User: The target is UDP-N-acetylmuramate-L-alanine ligase from Bacteroidota: MDFSKVKSVYFIGIGGIGMSALARYFKANGYAVAGYDRAQTVLIDELQKEGIEICFEDELALISDVYKNPLSTLVVYTPAVSLEHEQLCYFSSHSFTIKKRSEVLGLLTCRKKGICVAGTHGKTTISTMVLIC

The starting antibody Fv, numbered sequentially along each chain, is: VH: QVQLQESGPGLVQPSQSLSITCTVSGFSSSIYVDHWVRQSPGKGLEWLGVIAQNGLIFYNAAFISRLSISKDNSKSQVFFKMNSLQTNDTAIYFCVRKDVISYDKQYWGQGTLVTVSA VL: DVLMTQTPLSLPVSLGDQASISCRSSQTSDSSDAAKYYEWYLQKPGQSPKLLIYKVSNRASGVPDRFSGSGSGTDFTLKISRVEAADLGVYYCFQLPSELYTFGGGTKLEIK

Here is the predicted structure of the unmutated complex.
Amino acid sequence: MDFSKVKSVYFIGIGGIGMSALARYFKANGYAVAGYDRAQTVLIDELQKEGIEICFEDELALISDVYKNPLSTLVVYTPAVSLEHEQLCYFSSHSFTIKKRSEVLGLLTCRKKGICVAGTHGKTTISTMVLIC
Amino acid sequence: QVQLQESGPGLVQPSQSLSITCTVSGFSSSIYVDHWVRQSPGKGLEWLGVIAQNGLIFYNAAFISRLSISKDNSKSQVFFKMNSLQTNDTAIYFCVRKDVISYDKQYWGQGTLVTVSA
Amino acid sequence: DVLMTQTPLSLPVSLGDQASISCRSSQTSDSSDAAKYYEWYLQKPGQSPKLLIYKVSNRASGVPDRFSGSGSGTDFTLKISRVEAADLGVYYCFQLPSELYTFGGGTKLEIK
């Protein structure tokens, strides 16, 4: 996936400590952000007040069209969610880029360290979505 | 009519590798996952792993060091490979396809018996 | 690592009896989505397992209403209100968390 073309990020398991931190990061950096979690919590309420759409049922119809373009949507999931999760399987079957939290965090950390000194290896293909941790 | 058919070697010697191909026909759902399950006389049903359509895989931790699952969606095939077989790996091996939208639609192969014997 | 403790291992009954089979998961609190994804299977001799119950309490298509599933947290139960000869076989519970997919050890339902 060309990360420079990402405009939206969809989180499956958005209410975890690490996942919510990533969701807030992308939201603050101008991306459309939405997600799924199984339950309303204080943290989930805070995310909703920040303008993040969150659904609580594992149903395909609850994914807004903004998040249904595999060329511009990054999907982030937590391993605590079943591989039989309906939304996760939808994204899996439709050629979306799907990353777990640790992979996204690694990309952001790598961008900050190796790419802030661009030209070290002559590799400058990093997407604009990878800005700041 | 949905059919899953496992194709495997039947007999394997200790320390050898096992390869099984699951071929799926008649399946019309667009959203599914595939599981591998085995059954032995001493342990009943054991879950081995699951693969999603994009290749995401969860393995049973007890098998992860010697188990590889892959697939070819264009041929509707799922592949199972397990290395370093021992006699206690003798079992019937099943592939299972589960429709994710219609939660009660699951399709089990007939199973293939794999015997590990010198 | 999750353990699925299924009891009893053998359940002798007379036809028409009620039967109850229990599963307990050793799952941690961060696996709470797993409570939505409990299944029960029946395997008759020479056959592949057949789904009876999915998502704790939903009967699969064609499963008689004398089968019921229930439970919450880590404790799950399958009940058969009036056992018939067709119900004999081995019952398995199954839990579907992402990293913790596990069958119970099985319960053989058999005639006294």
């Amino acid at each position: 996936m060309d990360f420079s073309k990402v405009k939206s990020v969809y989180f499956i398991g958005i209410g975890g400590i690490g996942m919510s931190a990533l969701a807030r990061y992308f939201k603050a950096n101008g991306y459309a952000v939405a997600g799924y979690d199984r339950a309303q919590t204080v943290l989930i309420d805070e995310l909703q007040k920040e303008g993040i759409e969150i659904c609580f049922e594992d149903e395909l119809a609850l994914i807004s069209d903004v998040y249904k373009n595999p060329l511009s949507t990054l999907v982030v999931y937590t391993p605590a969610v079943s591989l039989e999760h309906e939304q996760l399987c939808y994204f899996s079957s439709h050629s979306f880029t799907i990353k777990k939290r640790s992979e996204v965090l690694g990309l952001l950390t790598c961008r900050k360290k190796g790419i802030c000194v661009a030209g070290t290896h002559g590799k400058t293909t990093i997407s604009t979505m990878v800005l700041i941790c | 009519q949905v059919q899953l058919q496992e194709s495997g070697p039947g007999l394997v010697q200790p320390s050898q590798s096992l390869s099984i191909t699951c071929t799926v026909s008649g399946f019309s759902s667009s959203i599914y996952v595939d599981h591998w399950v085995r059954q032995s006389p001493g342990k009943g049903l054991e879950w081995l792993g699951v693969i999603a359509q994009n290749g995401l895989i969860f393995y049973n931790a007890a098998f992860i060091s010697r188990l590889s699952i892959s697939k070819d969606n264009s041929k509707s095939q799922v592949f199972f490979k397990m290395n370093s077989l021992q006699t206690n790996d003798t079992a019937i091996y099943f592939c299972v396809r589960k429709d994710v939208i219609s939660y009660d639609k699951q399709y089990w192969g007939q199973g293939t018996l794999v015997t590990v014997s010198a | 690592d999750v353990l699925m403790t299924q009891t009893p291992l053998s359940l002798p009954v007379s036809l028409g009896d009620q039967a109850s089979i229990s599963c307990r998961s050793s799952q941690t609190s961060d696996s709470s989505d797993a409570a939505k994804y409990y299944e029960w299977y029946l395997q008759k001799p020479g056959q592949s397992p057949k789904l009876l119950i999915y998502k704790v309490s939903n009967r699969a298509s064609g499963v008689p209403d004398r089968f019921s599933g229930s439970g919450s947290g880590t404790d799950f139960t399958l009940k058969i209100s009036r056992v018939e000869a067709a119900d004999l076989g081995v019952y398995y519970c199954f839990q579907l968390p992402s990293e913790l997919y596990t069958f119970g050890g099985g319960t053989k339902l058999e005639i006294k």

Advisor: Every structure and binding outcome here is computed, not measured.

User: What happens in trial 1, with heavy-chain L56Y and I101F and light-chain S32Y and L96V?

Advisor: Predicted binding is greatly reduced, so the starting design stays the parent, the best so far. There, heavy-chain L56 rests against target Y77 and L83, and light-chain S32 hydrogen-bonds to target R38. Larger rings may crowd these sites, but the variant has no reliable pose to confirm it.

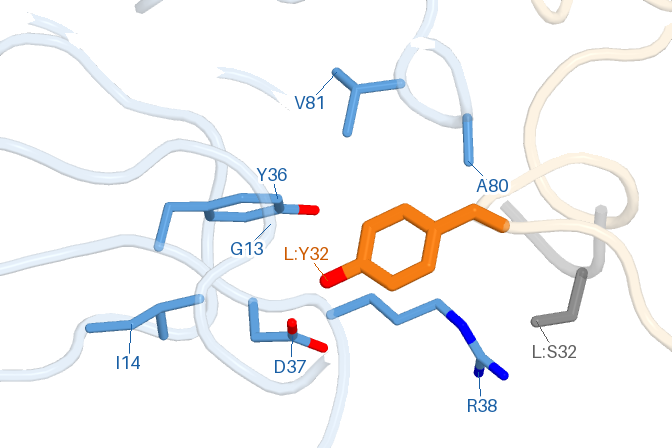
Light-chain S32Y overlaid on the parent's pose near target Y36 and R38, with the old side chain gray, the new orange and the target blue. Throughout, dashed lines are the polar contacts of just the one model drawn; some don't hold up in repeat predictions, and the text doesn't count them.

User: Trial 2 makes heavy-chain N54Q and L56R with light-chain L96M and S98R. How does it fare?

Advisor: It sharply reduces predicted binding. Heavy-chain position 54 loses its hydrogen bonds to target S92, heavy-chain R56 leaves target Y77, and light-chain R98 gives up serine's hold on target A80 and V81. A new salt bridge from light-chain K36 to target D58 apparently cannot compensate.

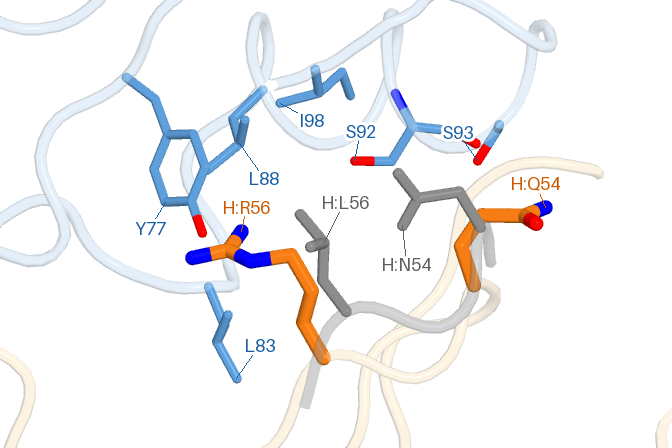
Heavy-chain L56R and N54Q near target Y77, L83 and S92.

User: And trial 3, heavy-chain V50F and I101Y with light-chain S98W and E99I?

Advisor: Predicted binding is much reduced, and the pose is uncertain. The parent's small heavy-chain V50 and light-chain S98 fit against target L83 and A80 respectively, where aromatic rings may lack room.

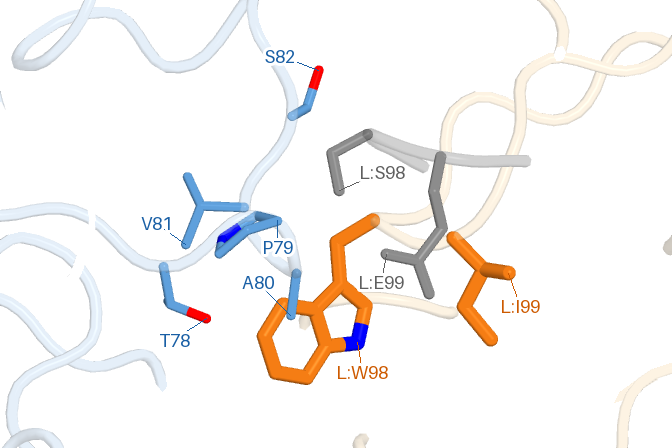
Light-chain S98W and E99I on the parent's pose, near target P79, A80 and V81.

User: What about heavy-chain V33K and light-chain L96Q in trial 4?

Advisor: The pair greatly reduces predicted binding. Both original residues lie against target E84. Lysine could complement that acid, but no dependable pose emerges, perhaps because it is too long for valine's space.

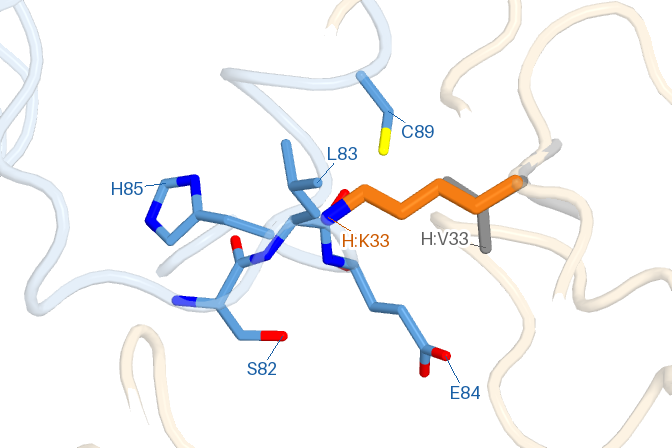
Heavy-chain V33K on the parent's pose, near target E84.

User: What do heavy-chain V50W and L56M do in trial 5?

Advisor: Predicted binding is again far lower. In the parent, both positions make hydrophobic contact with target L83. Tryptophan may overfill that spot, though the variant cannot be placed reliably.

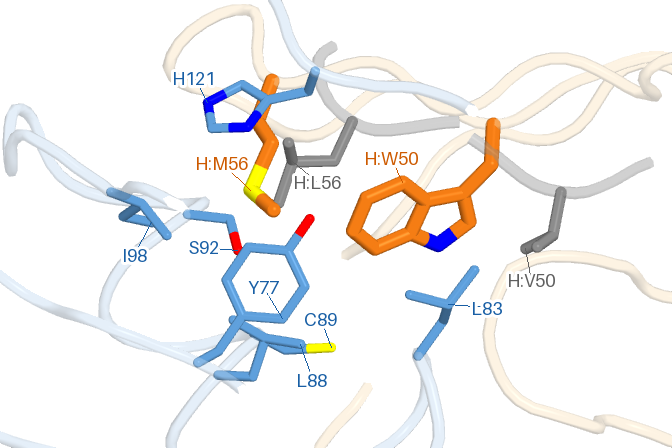
Heavy-chain L56M and V50W near target Y77 and L83.

User: Trial 6 pairs heavy-chain V100L with light-chain K36W. What follows?

Advisor: A large reduction in predicted binding. Heavy-chain V100 sits against target E86 and C89 in the parent, while light-chain K36 has no consistent partner. With the new pose uncertain, the contacts do not explain the loss.

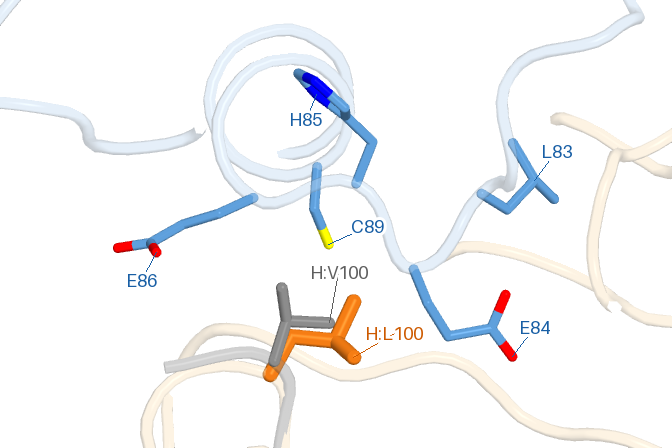
Heavy-chain V100L near target E86 and C89.

User: How about trial 7, heavy-chain V50W and L56G with light-chain D33Y and E99M?

Advisor: Predicted binding is strongly reduced, with no settled pose. Glycine removes the side chain that meets target Y77 and L83, and tyrosine cannot keep light-chain D33's salt bridge to target R38. Either could contribute, as could the bulky tryptophan.

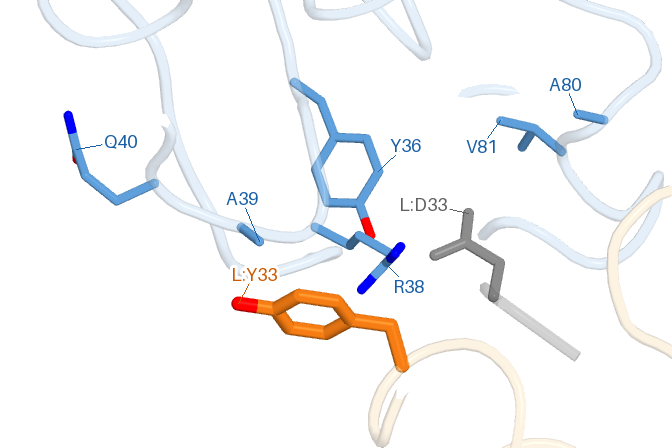
Light-chain D33Y on the parent's pose, near target Y36 and R38.

User: And heavy-chain A52Y and K98R with light-chain D33I and Y101Q, in trial 8?

Advisor: These greatly reduce predicted binding and leave the pose unresolved. They may disrupt several polar anchors: salt bridges from heavy-chain K98 to target E84 and light-chain D33 to target R38, and light-chain Y101's hydrogen bonds to target S82 and L83.

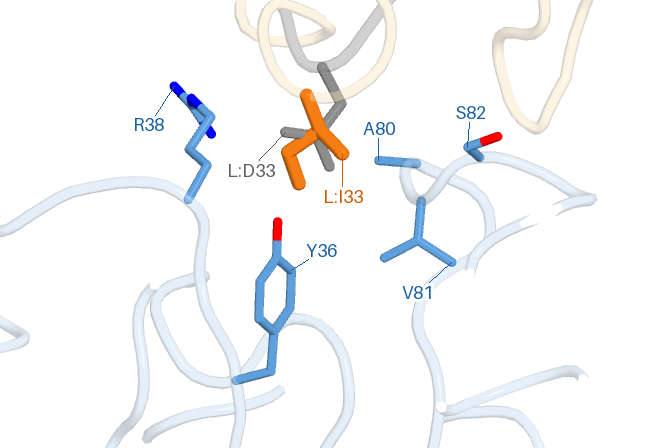
Light-chain D33I near target Y36 and R38.

User: What comes of trial 9, heavy-chain V100I and Y103R?

Advisor: Predicted binding is greatly improved, and this becomes the parent. Heavy-chain I100 keeps valine's branched shape and its contacts with target E86 and C89, while also reaching E84. Heavy-chain R103 trades tyrosine's hydrogen bond to target E86 for a salt bridge with target E84 and a hydrogen bond to its backbone. Fuller engagement of that acid plausibly outweighs the backbone hydrogen bond lost between heavy-chain Q53 and target S92, though neither replacement is tested alone.

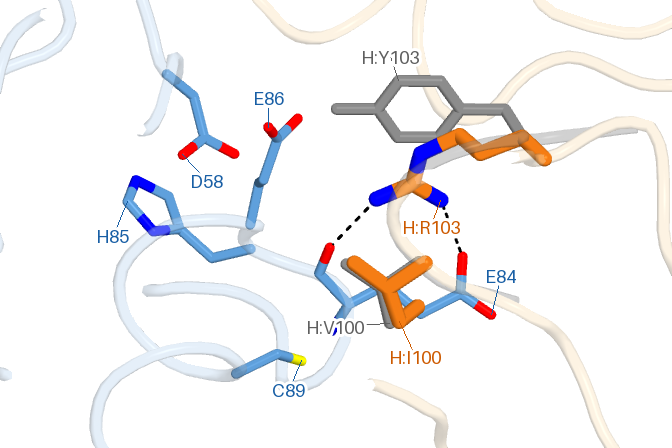
Heavy-chain V100I and Y103R near target E84, E86 and C89.

User: Trial 10 brings heavy-chain N54E, I57T and I101T with light-chain E99Q. How does it compare?

Advisor: Predicted binding is reduced, so the parent stays. Heavy-chain E54 gains a backbone hydrogen bond to target S92, but heavy-chain T101 loses isoleucine's contact with target L60, and heavy-chain F58 leaves target P79. The lost hydrophobic packing may matter more.

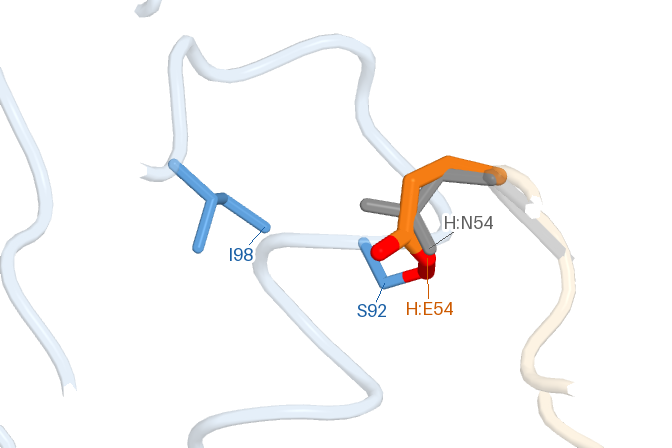
Heavy-chain N54E near target S92 and I98.

User: And trial 11, heavy-chain I31Q, V33K and H35K with light-chain E99L?

Advisor: This set sharply reduces predicted binding and yields no trustworthy pose. In the parent, heavy-chain I31 covers target C89, Y90 and H94, while heavy-chain V33 and H35 meet target E84. Two more lysines may crowd an acid that already has positive partners.

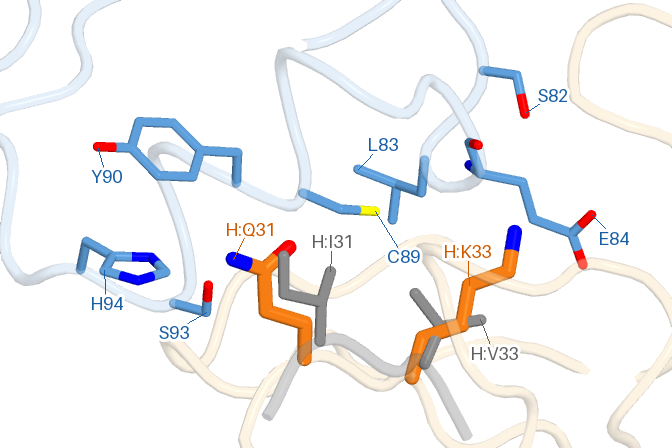
Heavy-chain I31Q and V33K on the parent's pose, near target E84, C89 and Y90.

User: What about trial 12, heavy-chain L56I and F58L with light-chain D33E and Y38R?

Advisor: The result is reduced predicted binding. Heavy-chain I56 retains leucine's contacts, but heavy-chain L58 only grazes target L83, whereas phenylalanine covers both P79 and L83. That may outweigh light-chain E33's new hydrogen bond to target Y36. Light-chain R38 finds no stable partner.

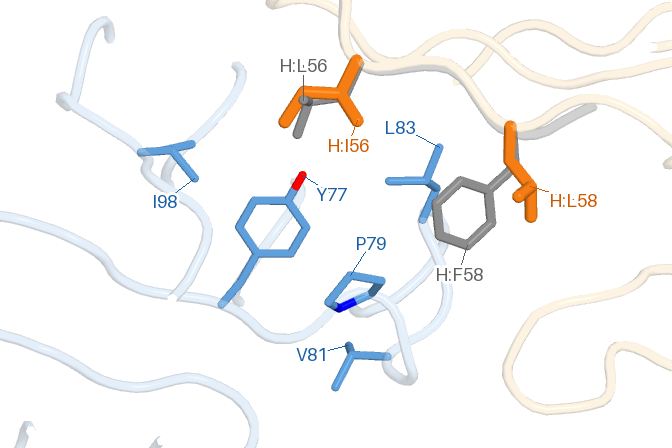
Heavy-chain L56I and F58L near target Y77, P79 and L83.

User: Trial 13 combines heavy-chain A52L and F58D with light-chain K36R and L96S. What happens?

Advisor: Predicted binding is improved, and all four replacements join the parent. Heavy-chain L52 reaches target L83, L88, C89 and S92, where alanine only brushes S92. Light-chain R36, unlike the loosely engaged lysine, forms a salt bridge with target E57 and hydrogen bonds to target Y36 and the F56 backbone. Light-chain S96 exchanges leucine's packing against target E84 for hydrogen bonds to E84 and S82. Heavy-chain D58 keeps target L83 but loses P79, and some neighboring packing goes too, so the gains probably offset some costs.

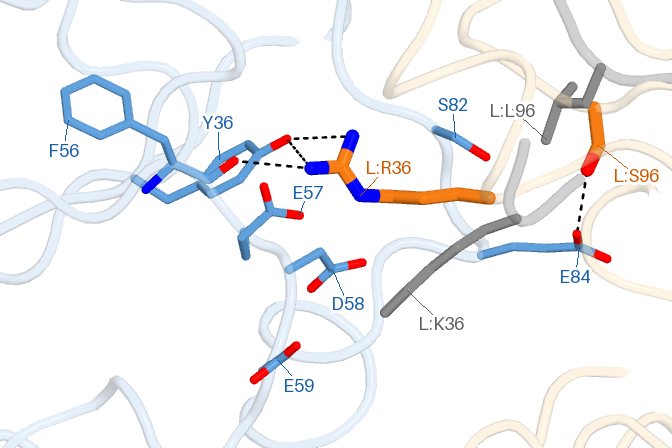
Light-chain K36R and L96S near target Y36, F56, E57, S82 and E84.

User: And light-chain S98D and E99G in trial 14?

Advisor: Predicted binding is essentially unchanged, so the parent is kept. Light-chain D98 swaps serine's contacts with target A80 and V81 for a salt bridge to target R38. Meanwhile heavy-chain R103 and light-chain R36 lose their salt bridges, so gains and losses may cancel.

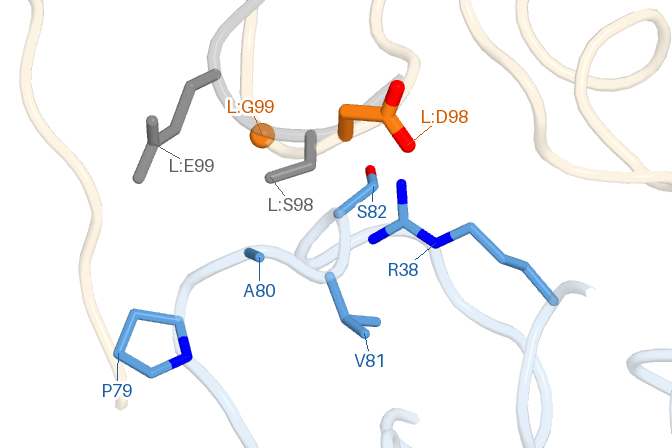
Light-chain S98D and E99G near target R38, A80 and V81.

User: How does trial 15 go, with heavy-chain V33D, L56I and I100Y and light-chain Y101M?

Advisor: Predicted binding is greatly reduced, and no reliable pose emerges. Aspartate may repel target E84, tyrosine may not fit isoleucine's place against target E84, E86 and C89, and methionine lacks light-chain Y101's hydrogen-bonding hydroxyl.

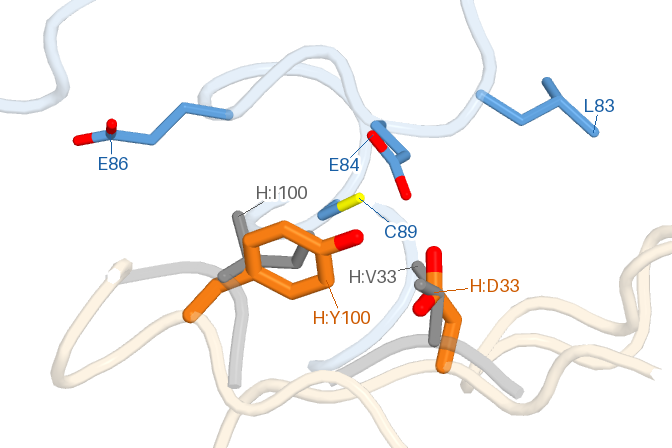
Heavy-chain I100Y and V33D on the parent's pose, near target E84, E86 and C89.

User: Which design is best overall?

Advisor: The one from trial 13, with predicted binding greatly improved over the start and a confidently modelled interface. It carries heavy-chain A52L, F58D, V100I and Y103R, plus light-chain K36R and L96S: VH: QVQLQESGPGLVQPSQSLSITCTVSGFSSSIYVDHWVRQSPGKGLEWLGVILQNGLIDYNAAFISRLSISKDNSKSQVFFKMNSLQTNDTAIYFCVRKDIISRDKQYWGQGTLVTVSA VL: DVLMTQTPLSLPVSLGDQASISCRSSQTSDSSDAARYYEWYLQKPGQSPKLLIYKVSNRASGVPDRFSGSGSGTDFTLKISRVEAADLGVYYCFQSPSELYTFGGGTKLEIK

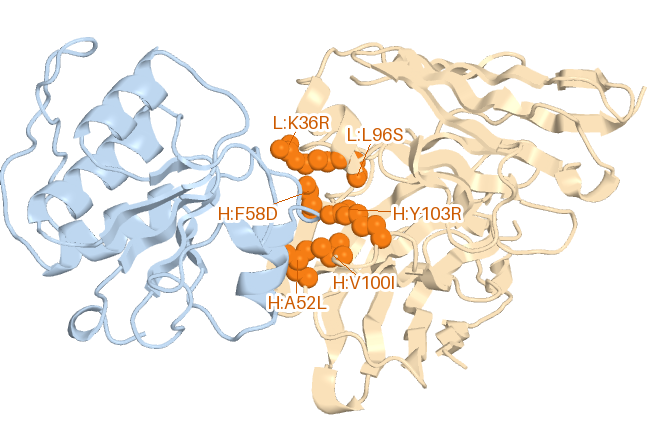
The final complex, target pale blue and antibody pale orange, with side chains that differ from the start as orange spheres.

User: What does this target want from a binder?

Advisor: The predictions favor surrounding target E84 with well-placed partners: positive heavy-chain K98 and R103, and hydrogen-bonding heavy-chain H35 and light-chain S96. They favor aliphatic side chains at heavy-chain positions 31, 50, 52, 56, 100 and 101, covering target L60, Y77, L83, L88, C89 and Y90. Polar contacts complete the interface: heavy-chain Q53 and N54 with target S92, light-chain R36 with target E57, and light-chain S98 and Y101 with the target's A80 to L83 loop.

They disfavor designs with an aromatic at heavy-chain 50, a charge at heavy-chain 33, leucine or tyrosine at heavy-chain 100, bulk at light-chain 98, or a replacement of heavy-chain L56 or light-chain Y101. Every trial changes several residues, so each single-position preference remains an inference.